User: The target is a DUF6471 domain-containing protein from Pseudomonadota, possibly just one domain of it: MRNNANFISNLATHVYSDDWSEKAANKLKAELRLSGVGYGELVTRLAQIGVEDTYKGVATKITRGRFTFAFFMQCMKALGKNEVRLD

The starting binder is an antibody Fv: VH: QVQLQQSGPRLVRPSQTLSLTCAISGDSISKSFADYSWIRQSPSRGLEWLGRTFYYRRWINDYAVSVKSRITVNPDTSRNQFTLQLNSVTPEDTALYYCAREASGSDSGFGEHFLYWGQGTLVTVSS VL: QSALTQPASVSGSPGQSITISCTGTSSEVEDDYFVNWYQQHPDKAPKVLLYEDSRRPSGVSSRFSGSKSGNTASLTISGLQAEDQADYHCSSEGRRFQYVFGGGTKLTVL

Predicted starting complex, target first:
């Protein structure tokens, strides 16, 4: 355990902002691809649940990996998913 | 630095399978969170994306509609490479084939643009 | 044919500015989608020049700029130089994560 409480280092954290943004981006992109839902269709589905966005808006948020958890939840709702693995 | 090195035969007969390999250095195909694609270029059609592979819990592929029935992209994690197989080729498949990798994380932003390219392989399909 | 239309060729003299257009031919790829630009010298692989319509990767000169209005993206090269002579390709991501490239534009300097 490094730095832990130390830093929670090894176990908790590879807290490297770029790495985690990339992981988040890849997670959401992969869930969309598994569901066969591209960004354009996602915009349509988000609108059906009362969430307004644009293709560029969702594409930017997703690819940069710094979207809010609320946005992630909206996307999962749009995909009809009740859970997602973090691994 | 990420580098992509291509190999494979340059002459293929009609109706046979075109097979090419792309070896990756400076990056891990299974851990990079990047997409690895095949793109070809011909005078009549210009640049044409063919398909990609990426790892998310398992290997996942997306293929261009125009070749979906004939294409397979296979990762090989033990050799850190990926291959293209294009079945039932015709002379219209004659082209310069590239492998490519999308930008990731800290590069030039996250996105769907191809930052790293292999050197290209001219494949001729002819009797 | 390509879903993105580019002029086949464009020419200019050193020091001038030129613009290369990229116009979508299908509503599924143009309106709100990002456009990327690639430069390709003879016998070389394409090199990304701009992404997200107008963003420059590190190491790309500010002489290259991009814009987009409606269904037309534009690459502008200011202060044209001999080494800018190359092929230029636009691309956009179509529906279902499909990539689409334009037909390419050959730029001749002088």

What is the site like?

Model: It is mostly helical and rich in charge. The target presents basic K27, K29, R33, K56 and R64, acidic E22 and E31, and nonpolar or aromatic surfaces at A30, L34, Y39 and Y55. Numbering runs sequentially along each chain, without an antibody numbering scheme. All structures and binding changes here are computed predictions, not observations.

User: What does light-chain R55E do?

Model: It is predicted to be tolerated, with no real gain. The arginine in CDR-L2 lies near target R64, placing two positive charges together. Glutamate removes that pairing but finds no lasting partner, and the binding pose shifts. The starting design stays.

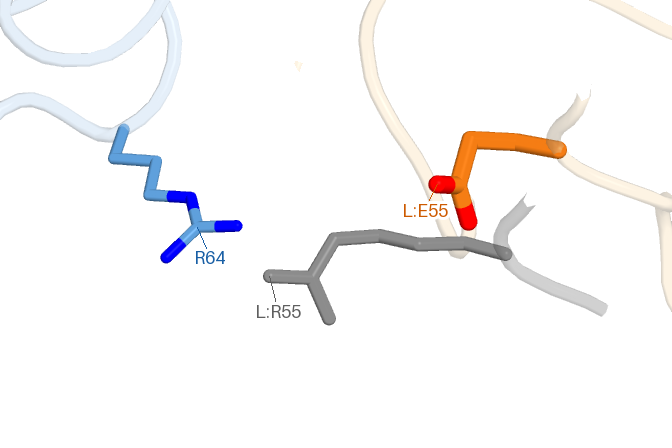
Light-chain R55E is shown near target R64, with the old side chain gray, the new one orange and the target blue. In every panel, a dashed line is a polar contact in that particular model; the text counts only contacts that most of the models share.

User: What about heavy-chain R58L + light-chain E52D?

Model: The modelled interface deteriorates. Heavy-chain R58 only grazes target L34, whereas light-chain E52 forms a salt bridge with target R64. The shorter aspartate might not reach, but the mutant cannot be placed reliably, and neither mutation can be blamed alone.

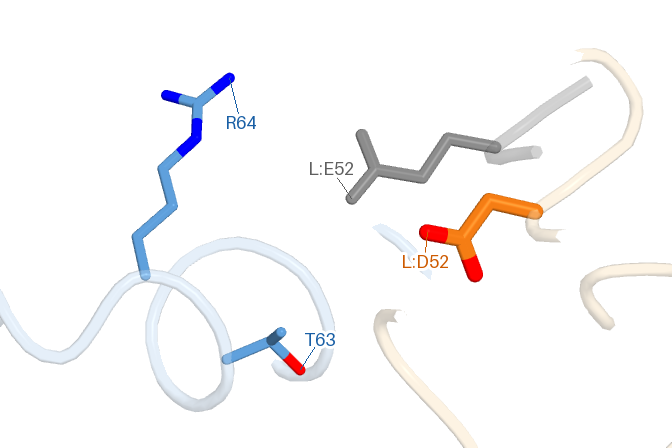
Light-chain E52D is shown with target T63 and R64.

User: And heavy-chain F33S + light-chain D32Y?

Model: This pair is expected to reduce affinity. Heavy-chain F33 in CDR-H1 rests against target N26 and hydrogen-bonds to it through the backbone, while light-chain D32 in CDR-L1 lies against target Y55 and K56. One position loses a ring and the other gains one, but the mutant's pose is too uncertain to show which matters.

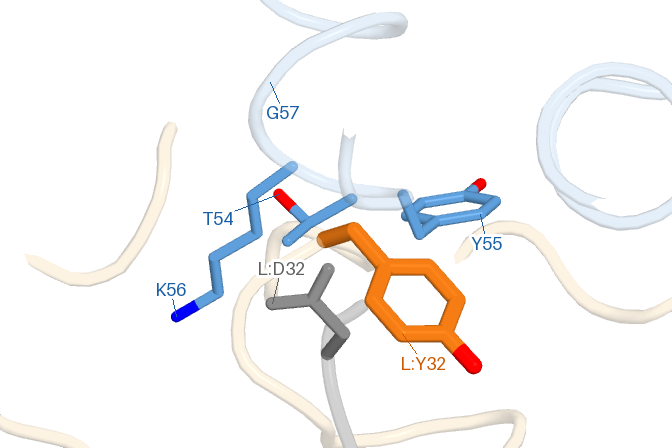
Light-chain D32Y is shown with target T54, Y55, K56 and G57.

User: How does heavy-chain F110T fare?

Model: It is about level with the starting design by the score, and is not kept. The phenylalanine in CDR-H3 touches target E22, T63 and R64, while the smaller threonine retains only T63. The ring's extra reach apparently contributes little.

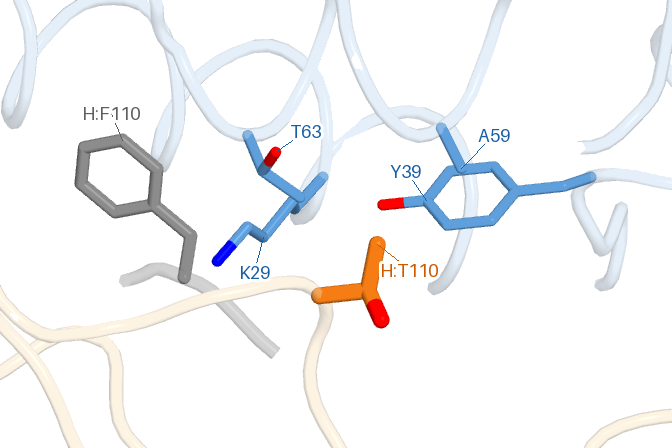
Heavy-chain F110T is shown with target K29, Y39, A59 and T63.

User: What happens with heavy-chain G105I?

Model: The modelled interface improves, making this the best design so far. Glycine in CDR-H3 hardly reaches target E22, whereas isoleucine settles against target S21, E22 and R64. Even charged residues have nonpolar carbon segments, and covering these with a branched hydrocarbon plausibly explains the gain. The mutation is carried forward.

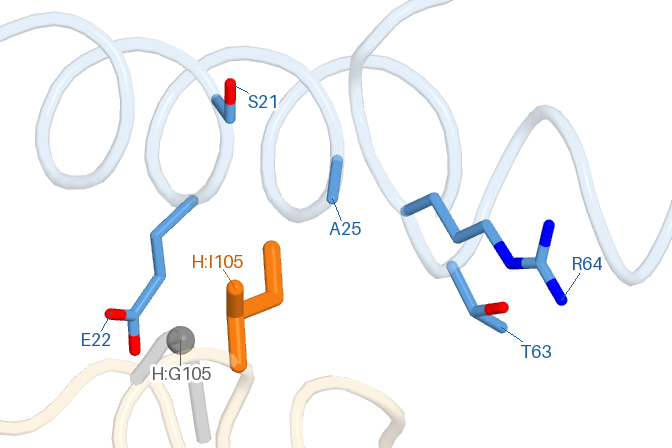
Heavy-chain G105I is shown with target S21, E22, A25, T63 and R64.

User: What about its neighbour, heavy-chain S106D?

Model: The predicted effect is strongly negative. Serine makes only glancing contact with target E22, and the aspartate mutant has no dependable pose. Aspartate adds charge close to the backbone and could alter the loop's shape, but the contacts do not establish a cause.

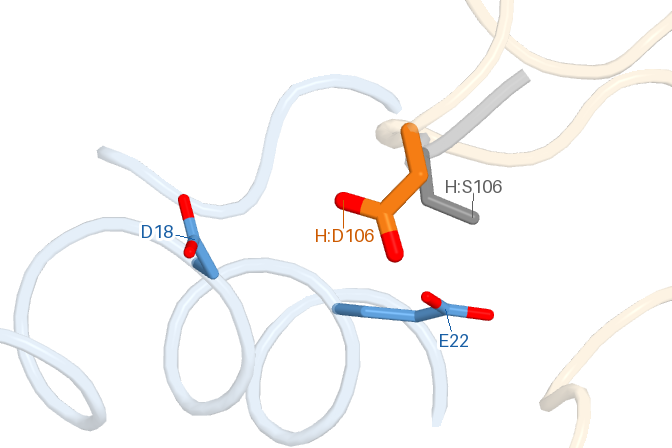
Heavy-chain S106D is shown with target D18 and E22.

User: What does heavy-chain Y56L do?

Model: It is predicted to be damaging. This CDR-H2 tyrosine lies across target K27, A30, E31 and L34, hydrogen-bonding to K27 and E31. Leucine keeps only the nonpolar contacts with A30 and L34, and heavy-chain R57 also loses its packing against target R85. Tyrosine probably suits this mixed surface because it offers both a broad ring and a hydroxyl.

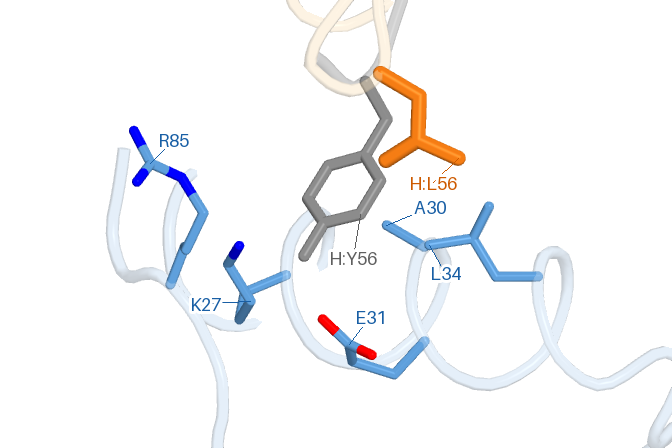
Heavy-chain Y56L is shown with target K27, A30, E31, L34 and R85.

User: And light-chain E30V+Y33T?

Model: The predicted effect is neutral, so the pair is not adopted. Neither glutamate nor valine at light-chain position 30 holds a target contact here. Light-chain Y33 skims target Y55 and K56, while threonine sits more closely against Y55. Light-chain R95 also gains contact with target G40, yet these additions bring no evident benefit.

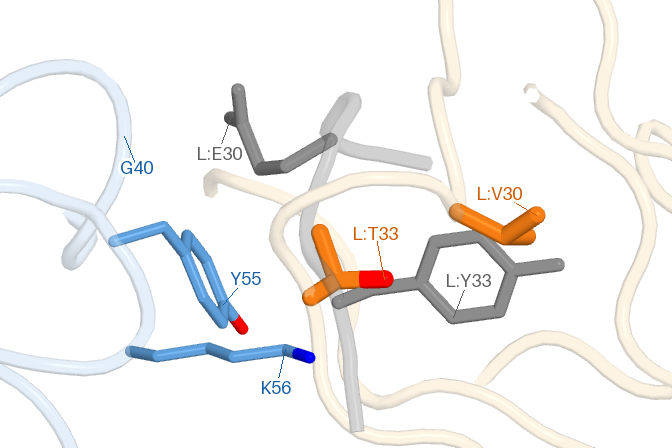
Light-chain E30V+Y33T is shown with target G40, Y55 and K56.

User: How does light-chain F34E compare?

Model: It is inferior by the score to the best design so far. Both side chains lie against target K56, but glutamate forms no salt bridge despite the opposite charge. This CDR-L1 position may be better served by nonpolar contact with the lysine's carbon chain.

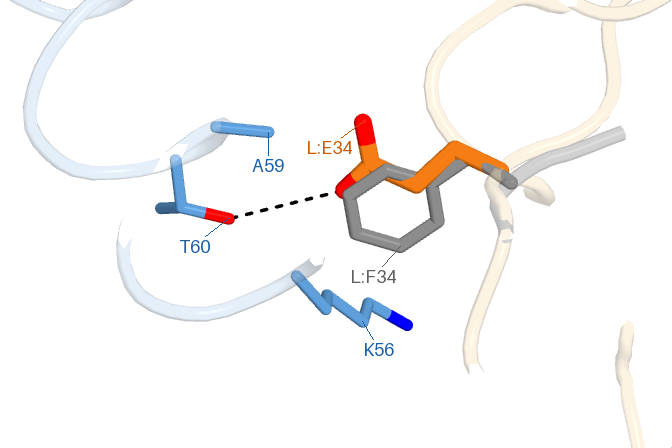
Light-chain F34E is shown with target K56, A59 and T60.

User: What about the combination light-chain F34E+R96G?

Model: It too is expected to reduce affinity relative to the best design so far. Light-chain F34 contacts target K56, while light-chain R96 in CDR-L3 has no consistent target partner. The mutant's placement is uncertain, so its contacts cannot be read. Adding the glycine does not rescue the glutamate, and its own effect is unknown.

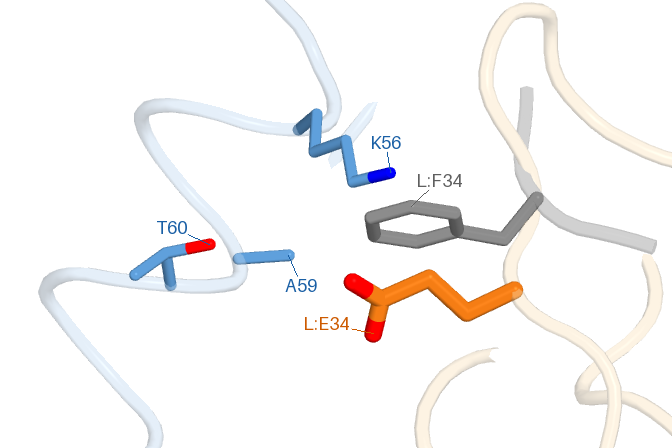
Light-chain F34E, one mutation of the pair, is shown with target K56, A59 and T60.

User: And light-chain Y33A+F34L?

Model: This pair is predicted to be advantageous, and joins heavy-chain G105I in the best design so far. Alanine fits against target Y55, which the tyrosine only brushed. Leucine keeps the contact with target K56 and also reaches target Y55. Elsewhere, heavy-chain Y55 gains a backbone hydrogen bond to target N26. Smaller nonpolar side chains may let CDR-L1 sit more snugly, though neither mutation can take the credit alone.

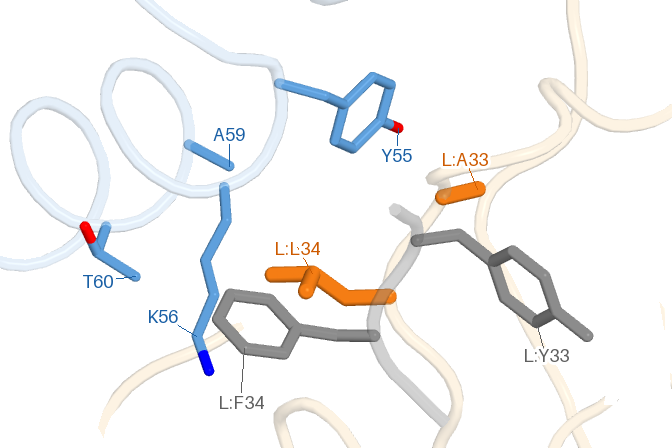
Light-chain Y33A+F34L is shown with target Y55, K56, A59 and T60.

User: What happens with heavy-chain D35T?

Model: The modelled interface deteriorates. Aspartate in CDR-H1 forms a salt bridge with target R33, whereas neutral threonine has no stable target contact. Heavy-chain R52 stops packing against that arginine, and heavy-chain F33 trades target E22 and K23 for K29 and A30. Light-chain D32 gains a hydrogen bond to the backbone of target K56, but the lost charge pairing probably outweighs it.

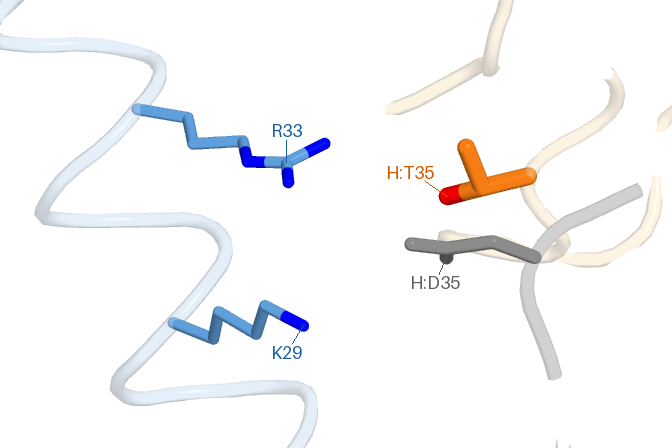
Heavy-chain D35T is shown with target K29 and R33.

User: How does light-chain F97Q fare?

Model: Its predicted effect is negative. The CDR-L3 phenylalanine covers target R33, G36, V37 and G38, where a helix runs into a loop. Glutamine touches only G36. Heavy-chain E102 gains a salt bridge to target R33, but heavy-chain contacts with target E22 and N26 are lost. A flat, nonpolar ring likely covers this glycine-rich turn better than a flexible amide.

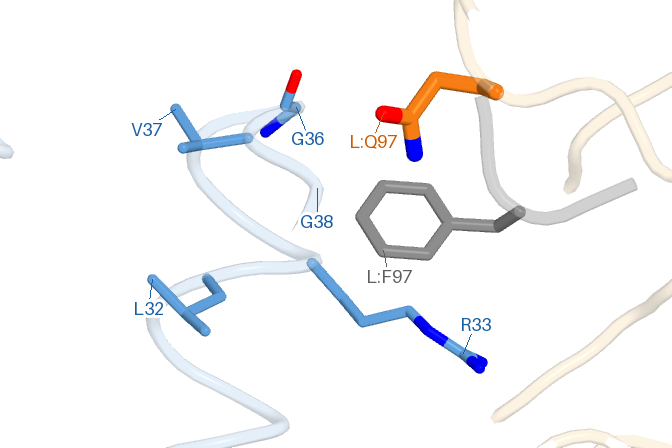
Light-chain F97Q is shown with target L32, R33, G36, V37 and G38.

User: What does light-chain Y99W do?

Model: It is expected to enhance affinity greatly, and is carried into the best design so far. Neither residue at this CDR-L3 position makes sustained contact with the target. Elsewhere, light-chain F97 gains target Y39, and heavy-chain R57 gains a hydrogen bond to the backbone of target D87. Meanwhile, heavy-chain E102 loses a salt bridge to target K29, and light-chain E30 loses contact with target G40 and Y55. The larger ring may reposition the loops from within the antibody, but the contacts alone do not explain so large a gain.

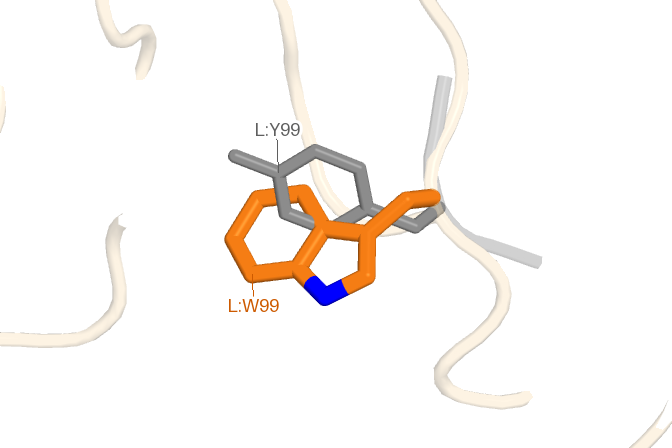
Light-chain Y99W is shown, with no target residue near enough to be drawn.

User: And heavy-chain S106E?

Model: It is predicted to be tolerated, without a gain, so serine stays. Where serine just brushes target E22, glutamate approaches the like charges of target D18, D19 and E22. Charge alone therefore seems not to explain the aspartate result. Glutamate's longer side chain may be easier to accommodate, although the light chain also differs between those two mutants.

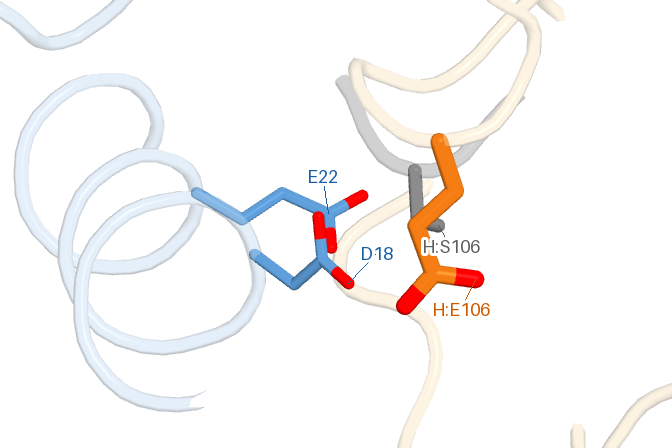
Heavy-chain S106E is shown with target D18 and E22.

User: What about heavy-chain D35Y+E112Q?

Model: This mutant is far inferior by the score. Tyrosine touches target R33 but cannot replace the aspartate's salt bridge. Heavy-chain E112 in CDR-H3 forms a salt bridge with target K29, hydrogen-bonds to target Y39 and lies against Y39 and T63. Glutamine keeps the Y39 packing and hydrogen-bonds to target Y55 instead. The pose shifts, and heavy-chain E102 pairs with target R33. Removing both acids from this basic patch is a likely cause, though their shares cannot be separated.

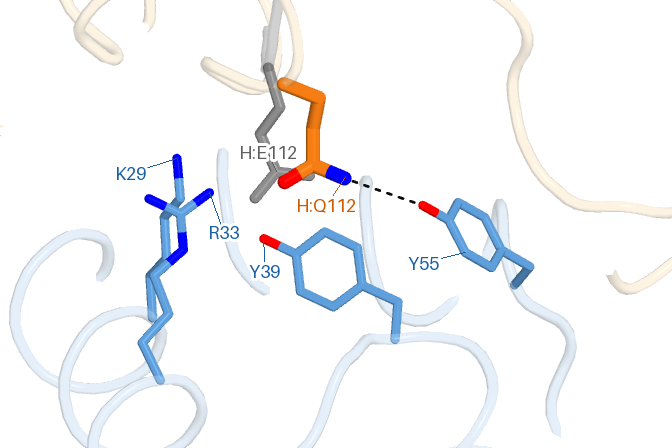
Heavy-chain E112Q is shown with target K29, R33, Y39 and Y55.

User: Which design is best overall?

Model: The one combining heavy-chain G105I with light-chain Y33A+F34L+Y99W is far superior to the start by the score, and its interface is confidently modelled.

Its sequence is: VH: QVQLQQSGPRLVRPSQTLSLTCAISGDSISKSFADYSWIRQSPSRGLEWLGRTFYYRRWINDYAVSVKSRITVNPDTSRNQFTLQLNSVTPEDTALYYCAREASISDSGFGEHFLYWGQGTLVTVSS VL: QSALTQPASVSGSPGQSITISCTGTSSEVEDDALVNWYQQHPDKAPKVLLYEDSRRPSGVSSRFSGSKSGNTASLTISGLQAEDQADYHCSSEGRRFQWVFGGGTKLTVL

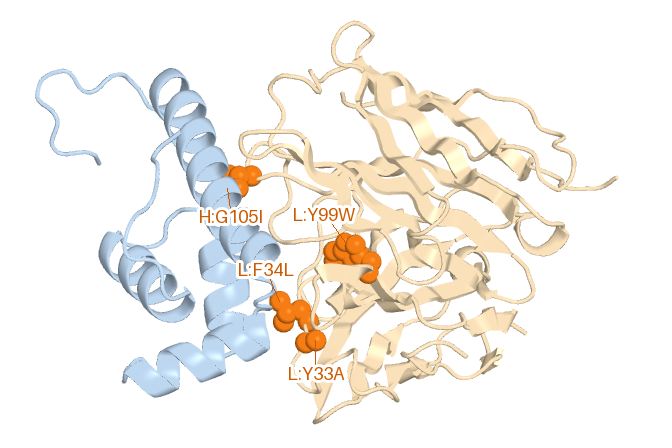
The whole final complex is shown with the target pale blue, the binder pale orange and the mutated side chains as orange spheres.

User: What does this target want from a binder?

Model: The predictions favor acids facing target R33 and K29, supplied by heavy-chain D35 and probably E112. They favor tyrosine at heavy-chain 56 for the mixed surface from target K27 to L34, and phenylalanine at light-chain 97 over the adjoining turn. Salt bridges from heavy-chain R57 to target E31 and D87, and from light-chain E52 to target R64, also feature, though no mutant isolates them.

Around that core, they favor isoleucine at heavy-chain 105 against target E22 and R64, alanine and leucine together at light-chain 33 and 34 beside target Y55 and K56, and tryptophan at light-chain 99, apparently as indirect support. Heavy-chain 110 and light-chain 55 seem more permissive.

They disfavor neutralizing the core acids, removing the rings at heavy-chain 56 or light-chain 97, placing aspartate at heavy-chain 106, and putting glutamate at light-chain 34, even with a target lysine beside it.